The target was a DUF4754 domain-containing protein from Enterobacterales. Its site was a largely helical surface with a loop at one edge, and the binder was a 123-residue nanobody.

Target sequence: MSTLFIEAFNALLQRYHFAVSGGFTREEQARFTLQKGLESAVVVAYSCEDTDSAVELQKHVKELIDGNAIPQPI

Starting nanobody: QWQLVESGGGLVQAGGSLRLSCTASGFTVSINPMGWYRQTAGNEREWVAFIFPGGGTNYADSVKGRFTISRDNAKNTVYLQMNSLKPEDTAVYYCAAELFYEGGGGIRFEEYWGQGTPVTVSS

Modelled complex:
Amino acid sequence: MSTLFIEAFNALLQRYHFAVSGGFTREEQARFTLQKGLESAVVVAYSCEDTDSAVELQKHVKELIDGNAIPQPI
Amino acid sequence: QWQLVESGGGLVQAGGSLRLSCTASGFTVSINPMGWYRQTAGNEREWVAFIFPGGGTNYADSVKGRFTISRDNAKNTVYLQMNSLKPEDTAVYYCAAELFYEGGGGIRFEEYWGQGTPVTVSS
Repeated sequence: MSTLFIEAFNALLQRYHFAVSGGFTREEQARFTLQKGLESAVVVAYSCEDTDSAVELQKHVKELIDGNAIPQPI
Repeated sequence: QWQLVESGGGLVQAGGSLRLSCTASGFTVSINPMGWYRQTAGNEREWVAFIFPGGGTNYADSVKGRFTISRDNAKNTVYLQMNSLKPEDTAVYYCAAELFYEGGGGIRFEEYWGQGTPVTVSS
């Protein structure tokens, strides 16, 4: 992934963990928020014609939709 | 109901050429990112070429200069022209569409695949 999308990905994960570990929201809600943030990043990556970033982010979105583990930061 | 149908795969000698076609129904190819992936046995699918709504294209390093992605908007079809084929290009080739639409409190992103068309490049 390009640096811009690595930073966005890690920031979204940071926000997820902050919300859950701090008790500010239910994990299901934080997961949905993370999914929506990542979906927006995928759209931006395709608009930038950054295929590698778009494809990698899209895999993470699919894992979240399928109910799989939260990805690790890069 | 969205569908992608690939065609044009087959057996070809190394150094040969092949053109794959992918016809979409239920959505418009010109306004969505469209791409080709390939998959060899025991490996994940890998992207090989993409064409974007503005007409821009990207290629994986392994196929640059040999493969050309194009589209015919009137036929709602995307093509992959594969030249100078090598045995390592042997794979099942999949067409993919990357659809974005709004619903239910934001942007929804969905990926649609064809059934795949096998390509074998013999020595």

Nanobody residues were numbered sequentially, not by an antibody scheme. All structures and binding outcomes came from computation, and nothing was measured in the lab.

In the starting model, the target's Y46 was ringed by residues from all three binding loops: P33 in CDR1, F50 in CDR2, and E98, F100 and F109 in CDR3. From the nanobody framework, W47 lay against target T51, D52 and V55, and E44 formed a salt bridge with target K59. Every mutation was made in the nanobody, on the best design so far.

I107K changed a CDR3 residue whose backbone hydrogen-bonded to target K36. The binder bearing it was predicted to underperform the starting design. No reliable pose emerged, but a lysine near K36 may have added charge repulsion.

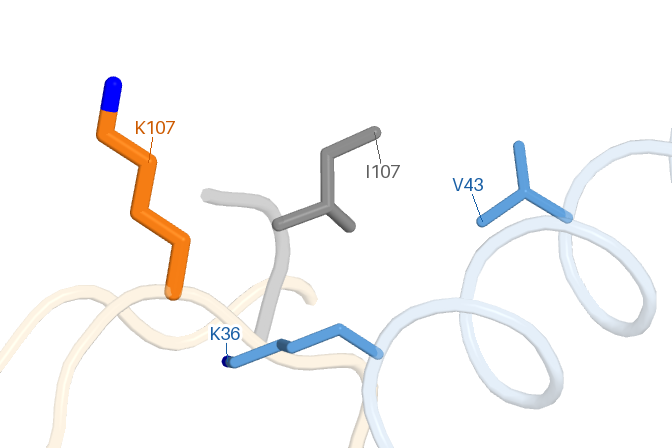
I107K overlaid on the earlier pose near target K36 and V43, with the old side chain gray, the new one orange and target residues blue. Only one of the repeated predictions is pictured each time, with dashes for its possible hydrogen bonds; a bond that most other predictions lack is treated as absent in the text.

N58H replaced a CDR2 asparagine that hydrogen-bonded to target T51 and the backbone of E49. The computed outcome, compared with the starting design, was a loss. The complex was uncertain, though a bulkier ring plausibly could not reproduce the amide's hydrogen bonds.

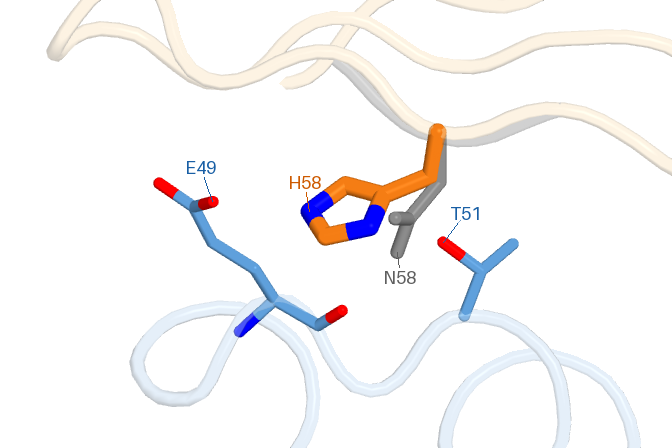
N58H overlaid on the earlier pose, with target E49 and T51.

F50Y/F52H/E98T/F100W altered three residues touching target Y46, along with CDR2's F52, which rested on target E49. Against the starting design, it was expected to lose on binding. The model could not place the binder confidently, and no single mutation could be blamed.

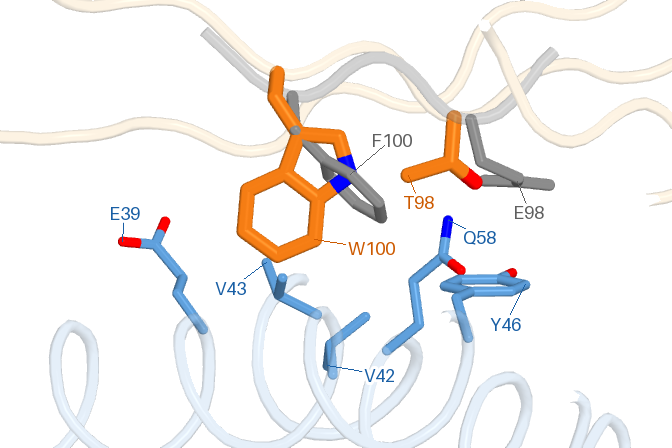
F100W and E98T on the earlier pose, near target V43, Y46 and Q58.

E111W replaced a CDR3 glutamate hydrogen-bonded to target Q58. Following this mutation, the target was predicted to be bound less well than by the starting design. There was no dependable pose, but tryptophan cannot accept hydrogen bonds as a carboxylate does, which may have mattered.

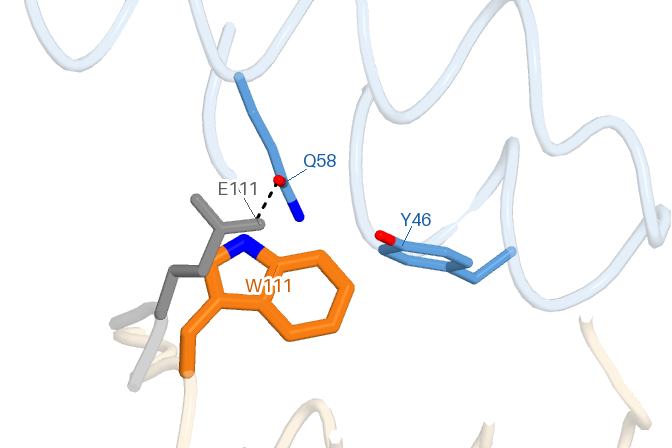
E111W beside target Y46 and Q58.

F50V changed the CDR2 ring lying against target Y46 and T51. This binder underperformed the starting design in the prediction. Its placement was unresolved, and valine was probably too short to fill the ring's space.

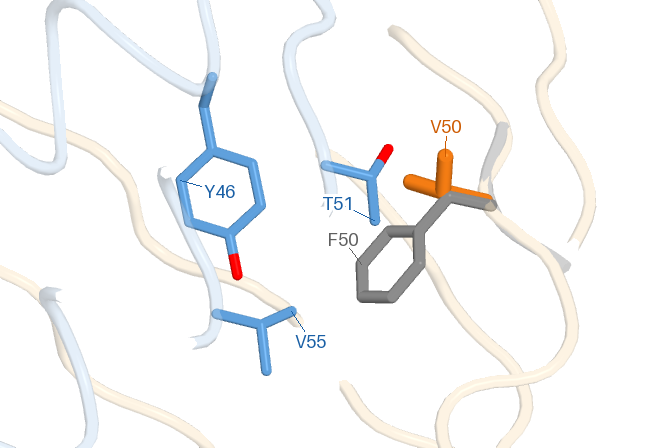
F50V on the earlier pose, with target Y46, T51 and V55.

G54S added a side chain at a CDR2 position with no consistent target contact. Relative to the starting design, the predicted outcome was a gain. S54 hydrogen-bonded to target E49, suggesting that a small hydroxyl donor suited this acidic loop residue. G54S was carried forward.

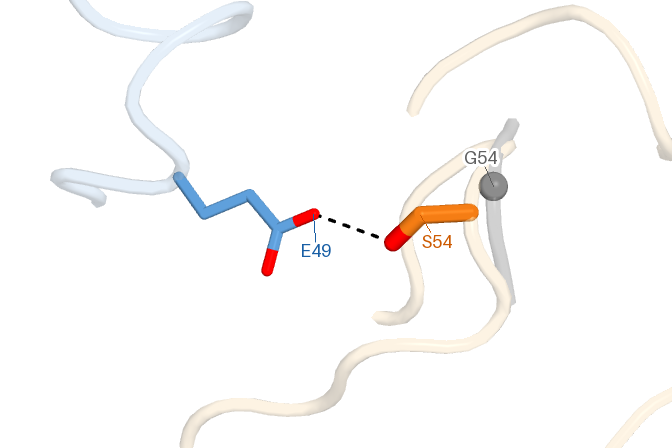
G54S beside target E49.

F50G/F52E/S54R/E111Y changed the CDR2 residues meeting target Y46, T51 and E49, and the CDR3 partner of target Q58. Against the best design so far, it was expected to lose heavily. No trustworthy pose resulted. Stripping out two rings and putting an acid near E49 were possible causes, neither tested alone.

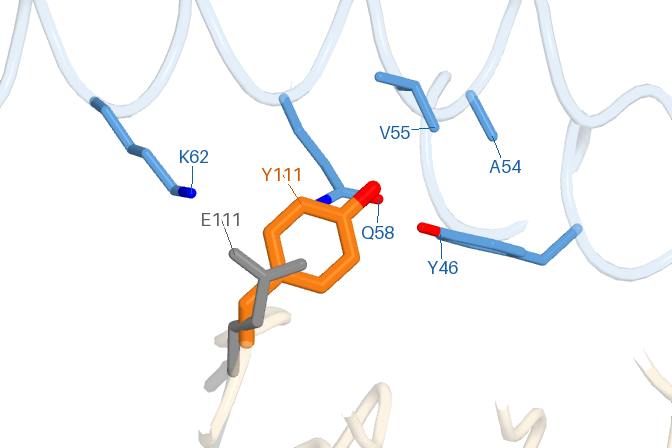
E111Y on the earlier pose, near target Y46, Q58 and K62.

P33A/F50H/F52I/R108S altered residues resting on target Y46, T51 and E49, plus a CDR3 arginine that only grazed target K36. Afterward, the target was predicted to be bound far worse than by the best design so far. Without a settled pose, disrupted packing around Y46 remained a guess.

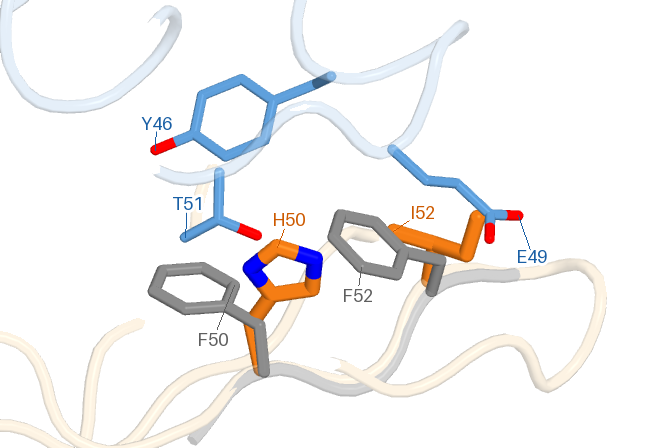
F50H and F52I on the earlier pose, with target Y46, E49 and T51.

P33D/E98F/F100Y/F109Y changed four neighbors of target Y46, of which E98 by now also hydrogen-bonded to target Q58. The binder bearing them was computed to fall far short of the best design so far. Its contacts could not be read reliably. A charge at position 33 may have been costly, but its effect could not be separated from the rest.

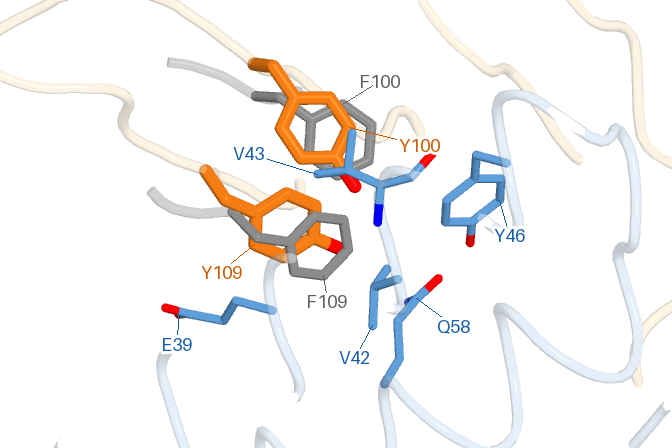
F109Y and F100Y on the earlier pose, near target V42, V43 and Y46.

P33M/S54K/G56H/R108W replaced the proline on target Y46, the serine bonded to target E49, and two residues that brushed target E49 and K36, respectively. The modelled outcome against the best design so far was a large loss. The pose was doubtful, and larger side chains may have crowded CDR1 and CDR2.

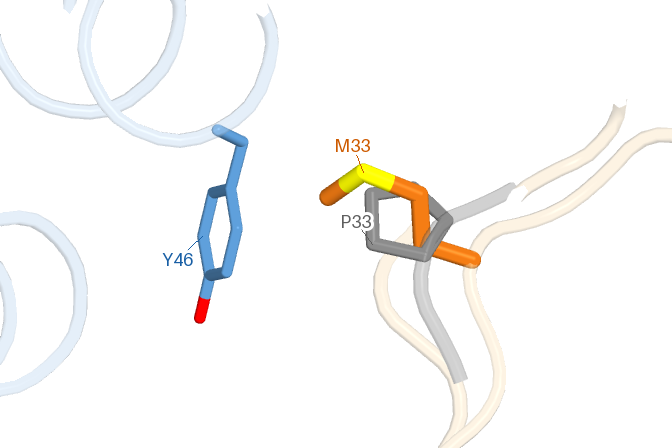
P33M beside target Y46.

G106F put a ring at a CDR3 position that had no stable contact. Against the best design so far, it was predicted to tie on binding. F106 lay against target F32 and K36, while the backbone hydrogen bond from binder I107 to K36 disappeared, so the two effects may have cancelled. The mutation was not kept.

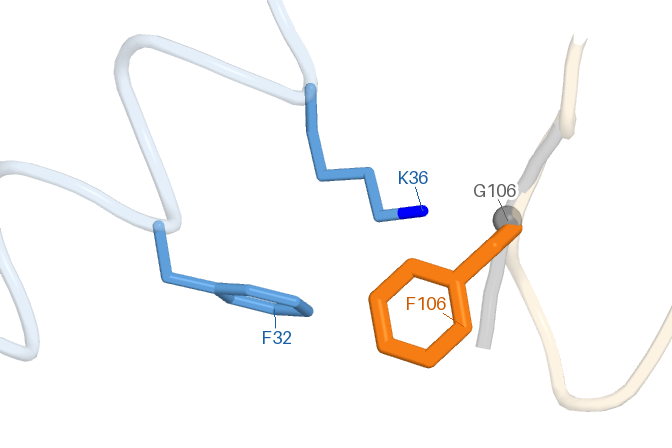
G106F with target F32 and K36.

P33E changed only the CDR1 proline touching target Y46. Following it, the target was expected to be bound much worse than by the best design so far. No clear pose formed. Burying a carboxylate beside the ring, or giving up proline's rigidity, could have been responsible.

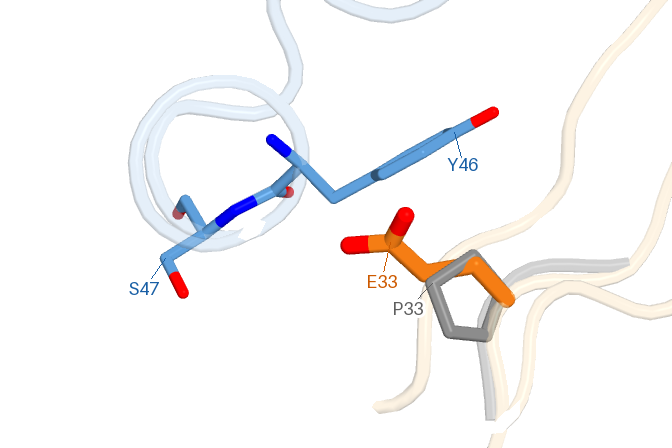
P33E on the earlier pose, with target Y46 and S47.

G56F replaced a CDR2 glycine in glancing contact with target E49. The resulting binder was predicted to underperform the best design so far. Its geometry was uncertain, but the loop may have needed glycine's flexibility or lacked room for a ring.

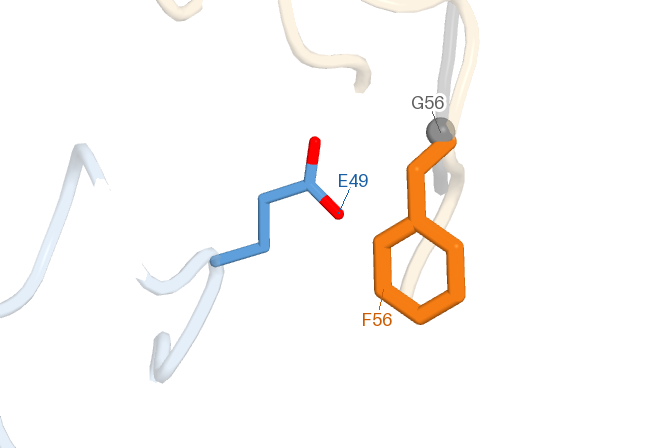
G56F beside target E49.

E98I replaced the CDR3 glutamate that touched target Y46 and hydrogen-bonded to target Q58. With the best design so far as the comparison, the computed outcome was a gain. I98 kept the Y46 contact without the hydrogen bond, and probably suited the ring better because no charge had to shed its water.

Other CDR3 contacts shifted too and may have contributed. Binder R108 gained a salt bridge with target E39, binder F109 left Y46 and picked up target E39 and V61, and binder I107 lost its backbone bond to target K36. E98I was carried forward with G54S.

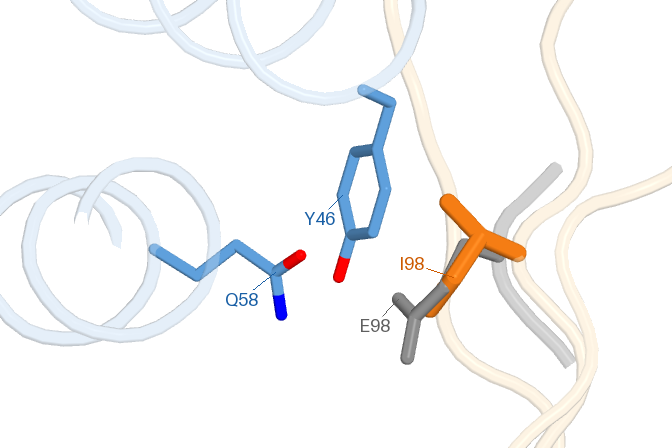
E98I with target Y46 and Q58.

F50G/F100L/R108H/F109W changed two rings on target Y46, the arginine paired with target E39, and the ring against target E39, V42, Q58 and V61. Against the best design so far, it lost by a wide predicted margin. No pose was reliable enough to assign a cause, although aromatic packing and the salt bridge were both at risk.

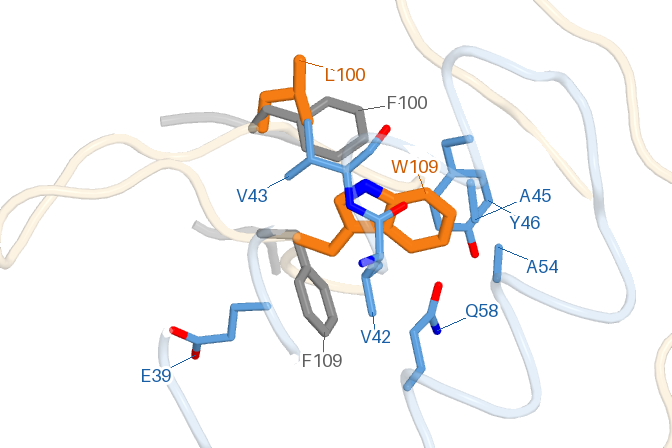
F109W and F100L on the earlier pose, near target E39, V42, V43 and Y46.

F100I replaced the CDR3 ring spanning target V43 and Y46. With this mutation, the target was predicted to be bound worse than by the best design so far. I100 still touched V43 but no longer reached Y46, suggesting that hydrophobicity was not enough without the ring's length and flat face.

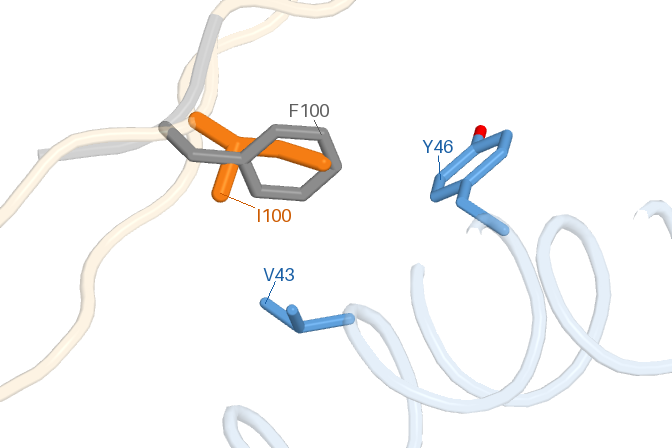
F100I with target V43 and Y46.

F50L/F52E/I98L/E111S altered residues contacting target Y46, T51, E49 and Q58. The binder bearing them was modelled to perform far below the best design so far. It could not be placed with confidence. Repulsion between the new E52 and target E49 was one candidate among several.

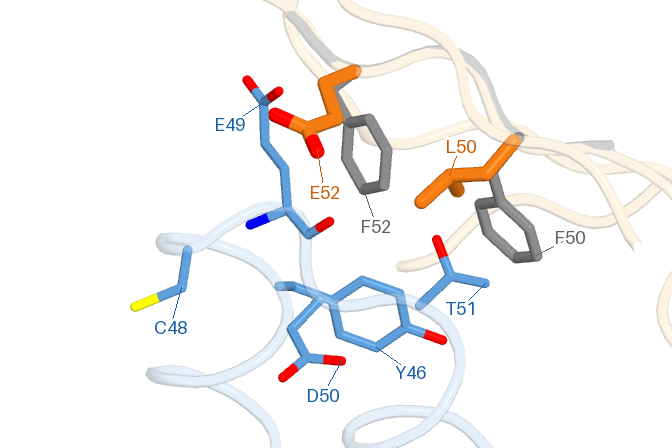
F50L and F52E on the earlier pose, near target Y46, E49 and T51.

G103E/G106F/I107A/F109Y changed four CDR3 residues: two glycines without lasting contacts, the isoleucine now on target V43, and the ring against target E39, V42, Q58 and V61. Against the best design so far, it was predicted to win on binding.

F106 rested on target K36, while A107 kept the V43 contact and made a backbone hydrogen bond to target S40. Y109 touched target E39, V42, V43 and Q58, and E103 found no regular partner. Binder E111 stopped packing against Q58 but kept its hydrogen bond. The loop may have fitted the helix better as a whole, though no mutation could be credited individually, and G106F alone had tied in an earlier background. All four were kept.

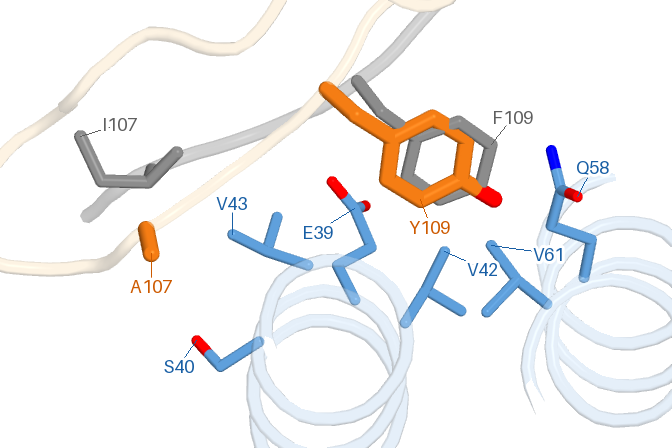
F109Y and I107A near target E39, S40, V42, V43 and Q58.

The best design overall was G54S/E98I/G103E/G106F/I107A/F109Y. It was predicted to bind far better than the start, with a confidently modelled interface.

Final sequence: QWQLVESGGGLVQAGGSLRLSCTASGFTVSINPMGWYRQTAGNEREWVAFIFPSGGTNYADSVKGRFTISRDNAKNTVYLQMNSLKPEDTAVYYCAAILFYEEGGFARYEEYWGQGTPVTVSS

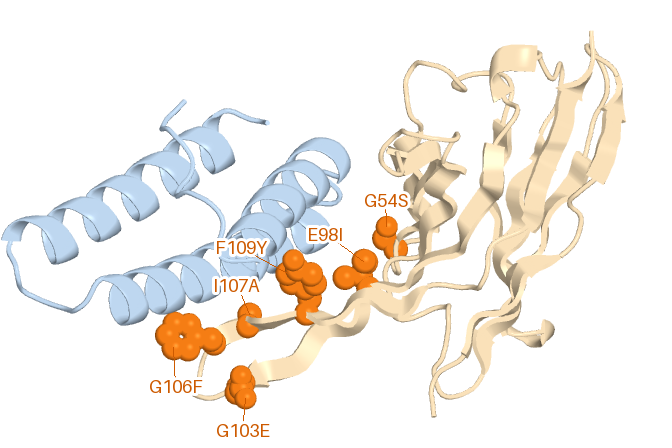
The final complex, with the target pale blue, the binder pale orange and side chains that differ from the start as orange spheres.

The predictions favored a nonpolar collar around target Y46, made of binder P33, aromatic rings at 50 and 100, and isoleucine rather than glutamate at 98. Around target E49 and T51, they favored binder F52, the small hydrogen-bonding side chains of S54 and N58, and glycine at 56.

Along the helices, the favored CDR3 set F106 against target K36, A107 against S40 and V43, and a ring at 109 against V42 and its neighbors. Complementary charges completed the interface, with binder R108 paired to target E39, and binder E111 to target K62 while also bonding Q58. Framework E44 and W47 kept their contacts but were never varied.

The predictions argued against shrinking the rings at binder positions 50 or 100, and against an acid at 33, lysine at 107, or bulky rings at 56, 58 or 111. Every design that changed several residues at once and included one then touching Y46 was predicted to bind worse.